Client: The target is ribosomal RNA large subunit methyltransferase H from unclassified Euryarchaeota: MGRVVVHIDSKPKNRSISSIIDDYRERLLPRGITLNVHGSSSGIEGYESEISGLSGNLVILDQRGTSMSSREMAAWMDSIQLSSETTHLAVGPHQGFSENVKQNADKTISLSRLTLTHEMSAALLMEQLYRATEINRGTAYHKD

The starting minibinder is: SEFREEVREILSRFHPGPPKILAELLWENFKENYSEEDEEAKAELLEILRIMLEADQIDWRRRN

In silico complex, binder last:
């Protein structure tokens, strides 16, 4: 019964991105994937402190992290949701994660080699998690 | 260009809604940050857009 929690440092400023994230947030909730929007007034250090204090597995997004195909991400999501621990997926703040956070994370993944704003990265992550859950639902259906 | 036409074709196939808006934002981000001479960036953009389109088509069928 592993829960998956997505973390972003603040509410998106772009209205379209905010709306996109809210739509996927609703679709993902019944699938065991939740979104935590932080509002730390302490800036990057406040967000990173909260992320570093989380219990369970910490996965961060960074452009130089491990890339996964859609099928690999679906398999990975299935695996972590079957585990006994909570897995946290944290989107970096505007300037990216510090080296300390990168060194201490359990896994670092990449969604794309393209340069994206942190808000776009958050929206893309939510979309790809949704796709991963859709693949897993279809995979279970077609395994007969 | 052939690249721009391919991007427009992919974008036109999205149903109205959040996936289409995000795809359009990705295209605008590409135009701001990359040259059409950057073959690797173009391939990466097209791959992401095609993956998103596939998911959009599946979601639409489930709603209708």
């Amino acid at each position: 019964m592993g829960r998956v929690v997505v973390h972003i440092d603040s509410k998106p400023k772009n209205r379209s991105i905010s709306s996109i994230i809210d739509d996927y947030r609703e679709r993902l909730l019944p699938r065991g994937i939740t979104l935590n929007v932080h509002g730390s007034s302490s800036g990057i250090e406040g967000y990173e402190s909260e992320i570093s204090g989380l219990s369970g597995n910490l996965v961060i997004l960074d452009q130089r992290g491990t890339s996964m195909s859609s099928r690999e991400m679906a398999a990975w999501m299935d695996s972590i949701q079957l585990s006994s621990e909570t897995t946290h997926l944290a989107v970096g703040p505007h300037q990216g994660f510090s080296e300390n956070v990168k060194q201490n994370a359990d896994k670092t993944i990449s969604l794309s080699r393209l340069t994206l704003t942190h808000e776009m990265s958050a929206a893309l992550l939510m979309e790809q998690l949704y796709r991963a859950t859709e693949i897993n639902r279809g995979t279970a259906y077609h395994k007969d | 260009s052939e690249f721009r036409e391919e991007v427009r074709e992919i974008l036109s196939r999205f149903h109205p809604g959040p996936p289409k808006i995000l795809a359009e934002l990705l295209w605008e981000n590409f135009k701001e940050n990359y040259s059409e001479e950057d073959e690797e960036a173009k391939a990466e953009l097209l791959e992401i857009l095609r993956i998103m389109l596939e998911a959009d088509q599946i979601d639409w069928r489930r709603r209708n």

Consultant: All structures and effects discussed here come from computation, not from experiment.

Client: What does p.Pro19Trp do to the binder?

Consultant: Predicted binding is far stronger, and this mutant becomes the reference. In the binder's second helix, Pro19 only grazes the target's Tyr24, whereas tryptophan packs against Ile20, Tyr24 and Glu127. Its broad ring probably fills space that proline leaves empty. The binder also shifts, bringing its Leu22 onto the target's Ile17.

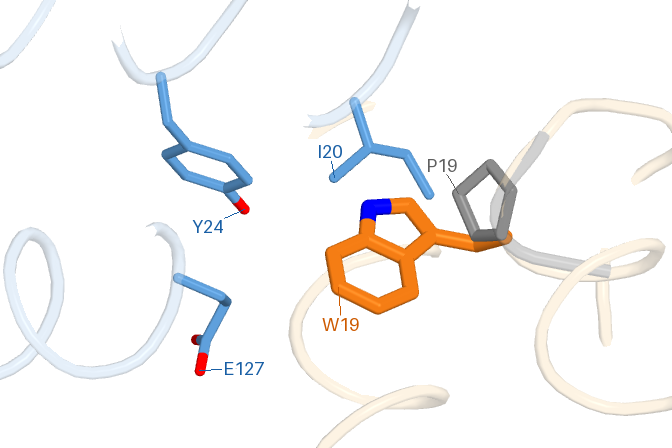
Close-up of p.Pro19Trp by target Ile20, Tyr24 and Glu127, with the old binder laid onto the new pose, the old side chain gray, the new orange and target residues blue. Throughout, dashed lines are the polar contacts of just the one model drawn; the discussion ignores those that don't recur across predictions.

Client: What about p.Trp19Val + p.Leu22Phe?

Consultant: Computed binding goes down sharply. Valine merely brushes the target's Ile20, giving up the tryptophan's packing, while Phe22 trades the target's Ile17 for Ala123. Losing the large ring is a likely cause, though the mutations are not separated.

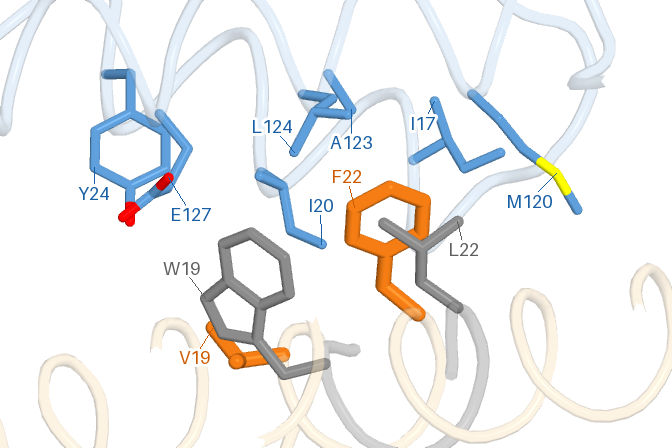
Close-up of p.Trp19Val + p.Leu22Phe with target Ile17, Ile20, Tyr24, Met120, Ala123 and Glu127.

Client: And p.Ile21Ala + p.Glu54Ile?

Consultant: This mutant is predicted to bind worse. Ala21 hardly reaches the target's Ser16, on which isoleucine packs. In the binder's third helix, Glu54 forms a salt bridge with the target's Arg131, which uncharged isoleucine cannot replace.

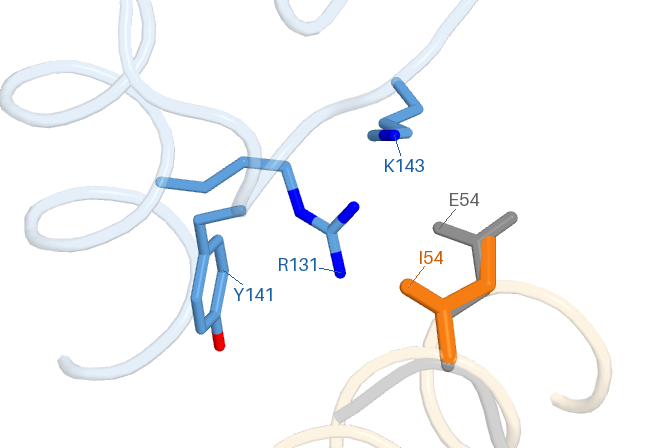
Close-up of p.Glu54Ile with target Arg131, Tyr141 and Lys143.

Client: How does p.Leu22Ser + p.Ala55Gly fare?

Consultant: The pair is predicted to be very damaging. Binder Leu22 rests on the target's hydrophobic Ile17, Ile20 and Met120, which small, polar serine only skims. Gly55 loses alanine's packing on the target's Glu127 and may also loosen its own helix.

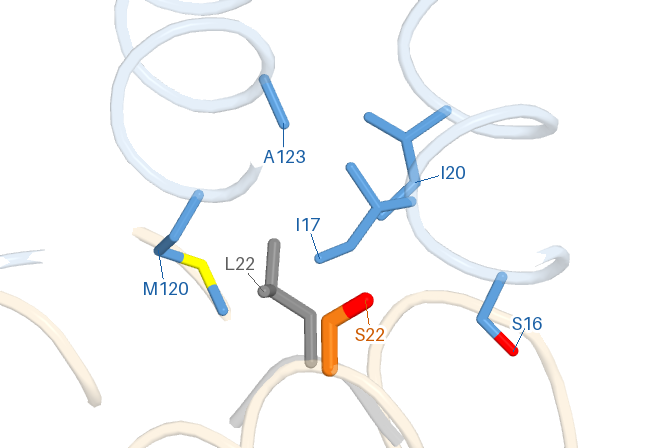
Close-up of p.Leu22Ser with target Ser16, Ile17, Ile20, Met120 and Ala123.

Client: What happens with p.Leu22Met + p.Ala55Phe?

Consultant: Predicted binding is much weaker. Met22 keeps the target's Ile20 and Met120 but swaps Ile17 for Ala123, and Phe55 packs on Tyr24 as well as Glu127. The contacts do not readily explain so large a drop; the ring may crowd the surface that binder Trp19 uses.

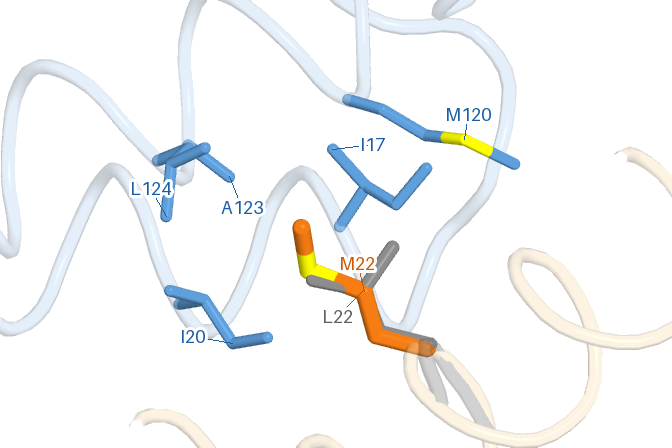
Close-up of p.Leu22Met with target Ile17, Ile20, Met120, Ala123 and Leu124.

Client: What does p.Ile21Lys do?

Consultant: It is predicted to be tolerated, with no real gain, so the reference stays. Lysine gives up most of the packing on the target's Ser16. That contact seems dispensable, which points to losing Glu54 as the costlier half of p.Ile21Ala + p.Glu54Ile.

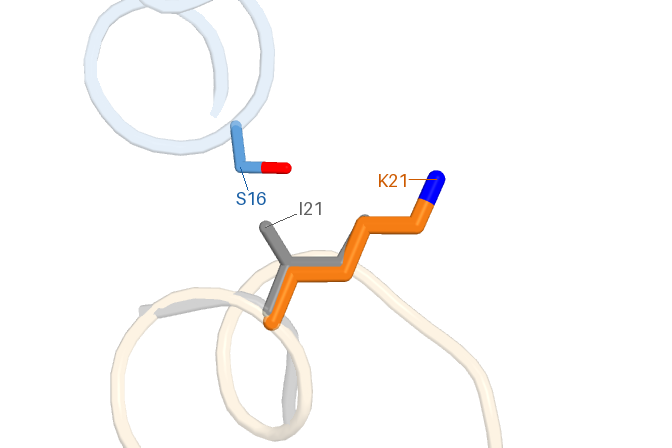
Close-up of p.Ile21Lys with target Ser16.

Client: And p.Asn29Val + p.Ile51Glu?

Consultant: Computed binding hardly moves. Val29 loses asparagine's hydrogen bond to the target's Thr115 backbone and its packing on Met120. Glu51 turns isoleucine's light contact into hydrogen bonds with the target's Ser70 and Gln128, plus a backbone-mediated one with Arg131. Loss and gain may cancel.

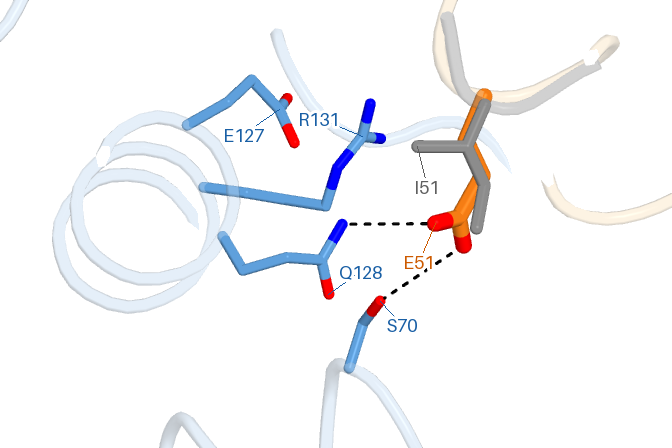
Close-up of p.Ile51Glu with target Ser70, Glu127, Gln128 and Arg131.

Client: How about p.Leu22Tyr?

Consultant: The mutant is predicted to bind about as well as the reference. Tyrosine keeps leucine's packing on the target's Ile17, Ile20 and Met120, adding Ala123 and a hydrogen bond to the Met120 backbone. A ring evidently fits, and unlike phenylalanine and methionine in the earlier pairs, this one retains Ile17.

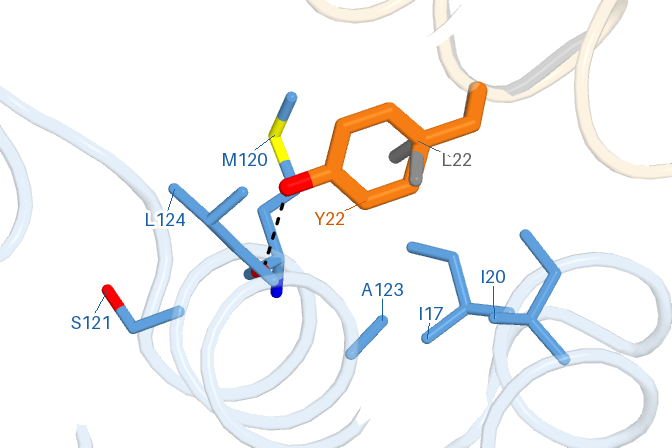
Close-up of p.Leu22Tyr with target Ile17, Ile20, Met120 and Ala123.

Client: What comes of p.Ile21Glu + p.Ile58Arg?

Consultant: Predicted binding is essentially unchanged. Glu21 hydrogen-bonds to the target's Ser16 instead of packing on it. In the binder's third helix, Arg58 lies against the target's Tyr141 as isoleucine does, and its charge finds no partner.

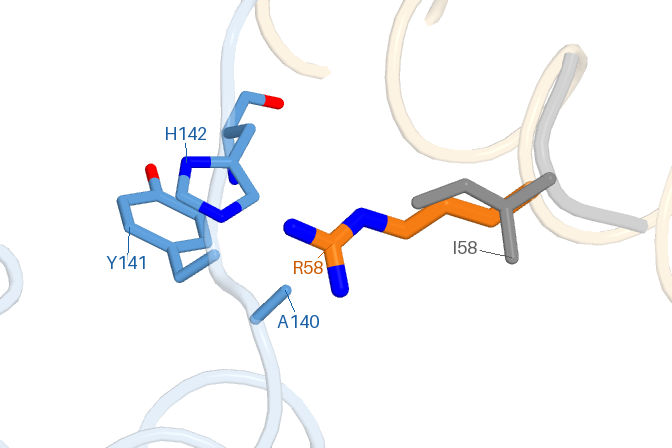
Close-up of p.Ile58Arg with target Ala140, Tyr141 and His142.

Client: And p.Phe30Ile?

Consultant: The change is predicted to be neutral. Both side chains pack on Leu114 in a target loop, so a smaller hydrophobic residue seems sufficient. Binder Tyr34 loses its contacts with Leu114 and the Thr115 backbone, at no apparent cost.

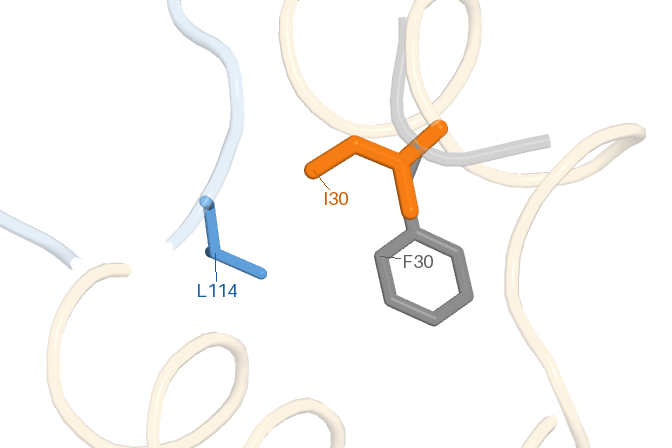
Close-up of p.Phe30Ile with target Leu114.

Client: What is the effect of p.Pro18Gly + p.Glu54Asp?

Consultant: Together they are predicted to impair binding. Binder Pro18 packs on the target's Ser16 and Ile20, which glycine scarcely meets. Asp54 keeps the salt bridge to the target's Arg131, so the lost proline is the likelier cause, though the shorter acid may contribute.

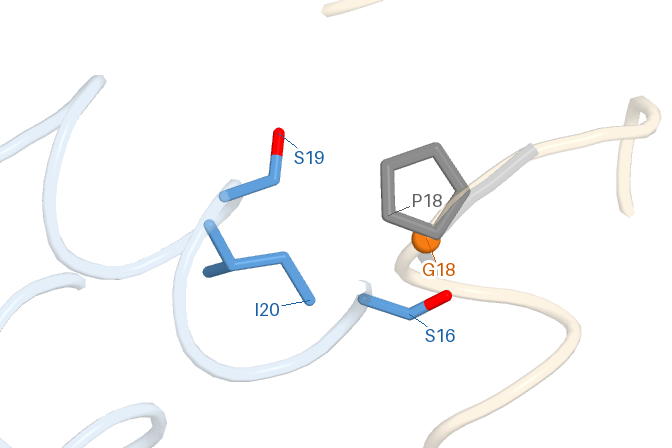
Close-up of p.Pro18Gly with target Ser16, Ser19 and Ile20.

Client: How does p.Trp19Ala + p.Asp59Glu compare?

Consultant: Computed binding goes down. Ala19 makes a backbone hydrogen bond with the target's Tyr24, but the ring's packing is gone, and the binder shifts, taking its Leu22 off Ile17. Glu59 keeps the salt bridge to the target's Arg27, escapes the like-charged Asp23 and hydrogen-bonds to Tyr130, apparently without making up for the tryptophan.

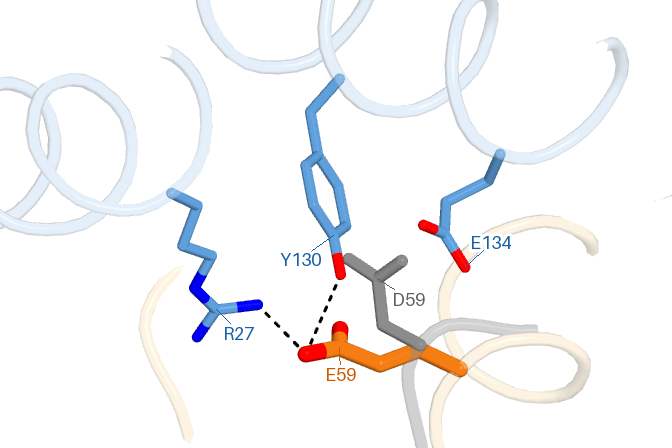
Close-up of p.Asp59Glu with target Arg27, Tyr130 and Glu134, the old binder laid onto the new pose.

Client: What about p.Glu47Arg + p.Ile58Glu?

Consultant: This mutant is predicted to bind better and becomes the reference, keeping Trp19. Binder Glu47 has no lasting target contact, whereas arginine hydrogen-bonds to the target's Leu111 backbone. Glu58 preserves the packing on Tyr141 and adds a salt bridge to Arg27 and a hydrogen bond to Tyr130, despite the like-charged Glu134 nearby. Either mutation could supply the gain.

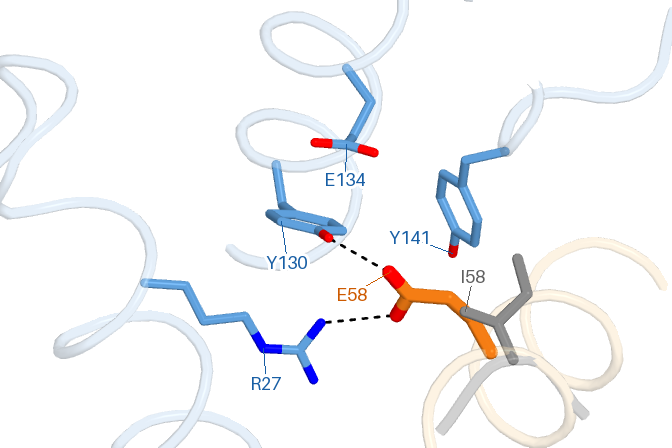
Close-up of p.Ile58Glu with target Arg27, Tyr130, Glu134 and Tyr141.

Client: And p.Leu25Val + p.Glu44Tyr?

Consultant: Predicted binding is far weaker. Val25 packs on the target's Met120, which leucine only grazes. Tyr44 still lies on the target's Arg113 and Leu114 but loses glutamate's hydrogen bond to Ser112, and binder Asn29, Asp38 and Arg47 lose polar contacts with the same loop. The bulky ring may be disturbing that whole edge.

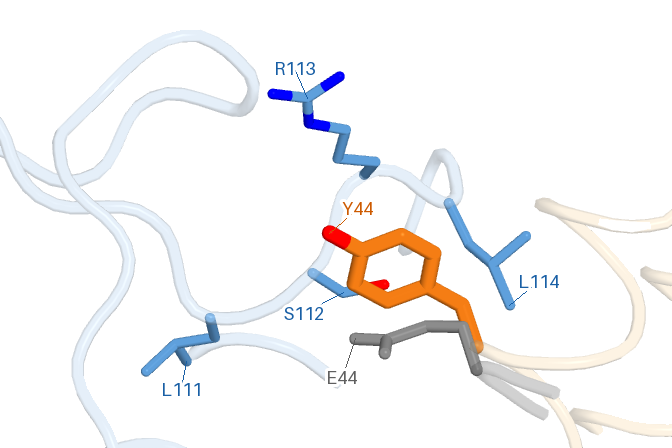
Close-up of p.Glu44Tyr with target Leu111, Ser112, Arg113 and Leu114.

Client: What does p.Glu40Lys do?

Consultant: Computed binding stays about level. Binder Glu40 only brushes the target's Arg113, and lysine makes no stable contact. The salt bridge from binder Asp38 to Arg113 also disappears, suggesting that it contributes little.

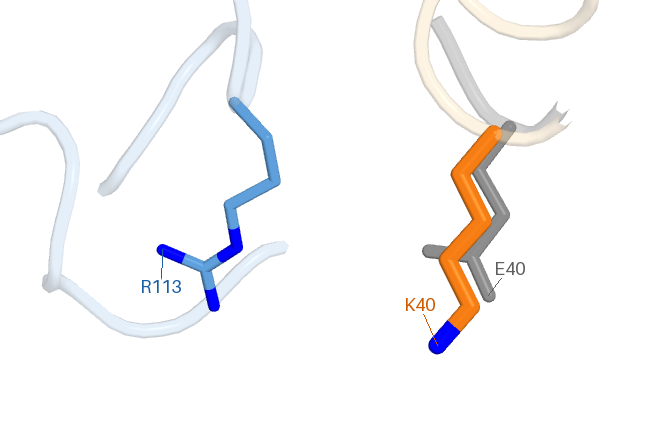
Close-up of p.Glu40Lys with target Arg113.

Client: What about p.Ala55Gly alone?

Consultant: It is predicted to be damaging. Without alanine's methyl group, packing on the target's Glu127 is lost, and neighboring binder Ile51 and Glu54 lose contacts with the target's Arg131 and Lys143, respectively. Glycine may therefore explain part of the earlier drop with p.Leu22Ser.

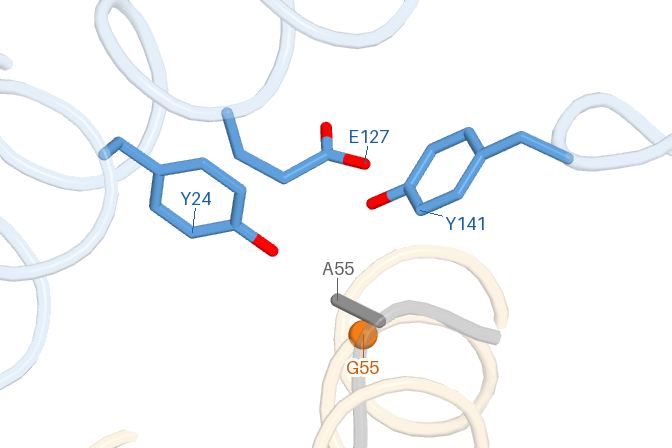
Close-up of p.Ala55Gly with target Tyr24, Glu127 and Tyr141.

Client: And p.Ile21Ser + p.Glu44Asp?

Consultant: The pair is predicted to be tolerated, without displacing the reference. Ser21 makes little contact with the target's Ser16, again at an undemanding position. Asp44 keeps the hydrogen bond to the target's Ser112 and adds one to the Arg113 backbone, so either acid appears to suit this loop.

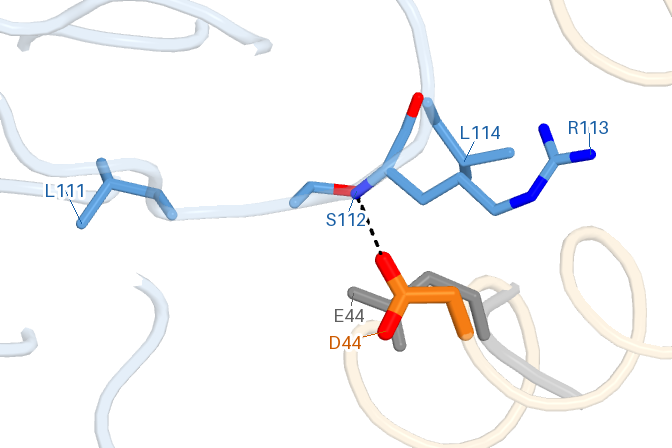
Close-up of p.Glu44Asp with target Leu111, Ser112, Arg113 and Leu114.

Client: How does p.Glu40Lys + p.Arg47Glu fare?

Consultant: Predicted binding is much the same. Neither new residue holds a target contact, the hydrogen bond to the target's Leu111 is lost, and the binder shifts. Since p.Glu40Lys alone is neutral, Arg47 looks dispensable, and Glu58 probably supplies most of their joint gain.

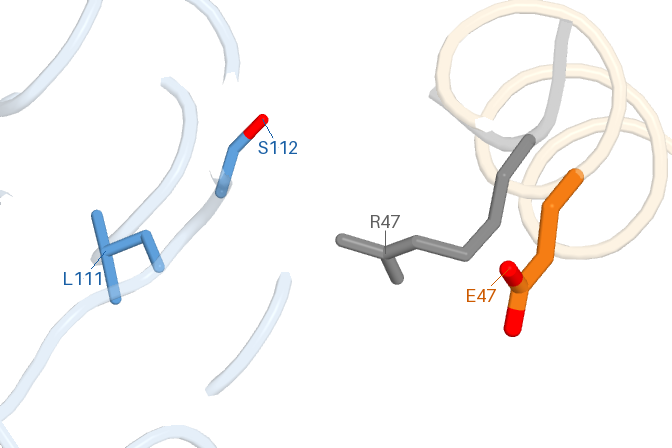
Close-up of p.Arg47Glu with target Leu111 and Ser112.

Client: Which design is best overall?

Consultant: The one carrying p.Pro19Trp + p.Glu47Arg + p.Ile58Glu, which is predicted to bind far better than the start, with a confidently modelled interface: SEFREEVREILSRFHPGPWKILAELLWENFKENYSEEDEEAKAELLRILRIMLEADQEDWRRRN

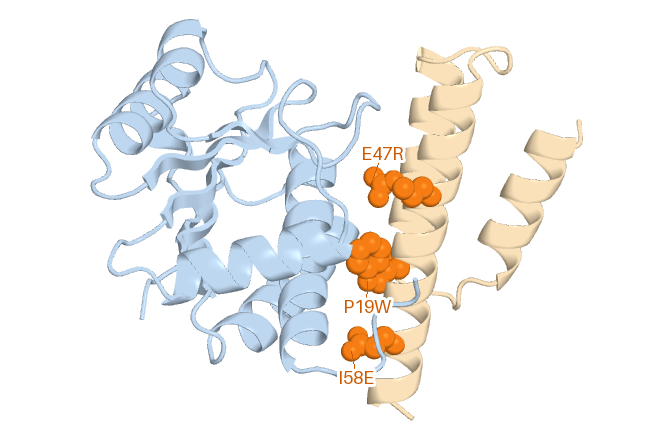
The whole final complex, with the target pale blue, the binder pale orange and side chains that differ from the start as orange spheres.

Client: What does this target want from a binder?

Consultant: The predictions favor broad packing from the binder's second helix: tryptophan at 19 against the target's Ile20, Tyr24 and Glu127, leucine or tyrosine at 22 across Ile17, Ile20 and Met120, and probably proline at 18. In the third helix they favor alanine at 55 and well-placed acids, with binder position 58 facing the target's Arg27 and Tyr130, 54 facing Arg131, and 44 facing Ser112. Binder positions 21, 40 and 47 appear permissive, and 30 accepts either hydrophobic residue tried.

They disfavor glycine at 55. Judging from paired mutations, where blame is less certain, they also disfavor small residues at 18, 19 and 22, losing the charge at 54, and bulky rings at 44 and 55.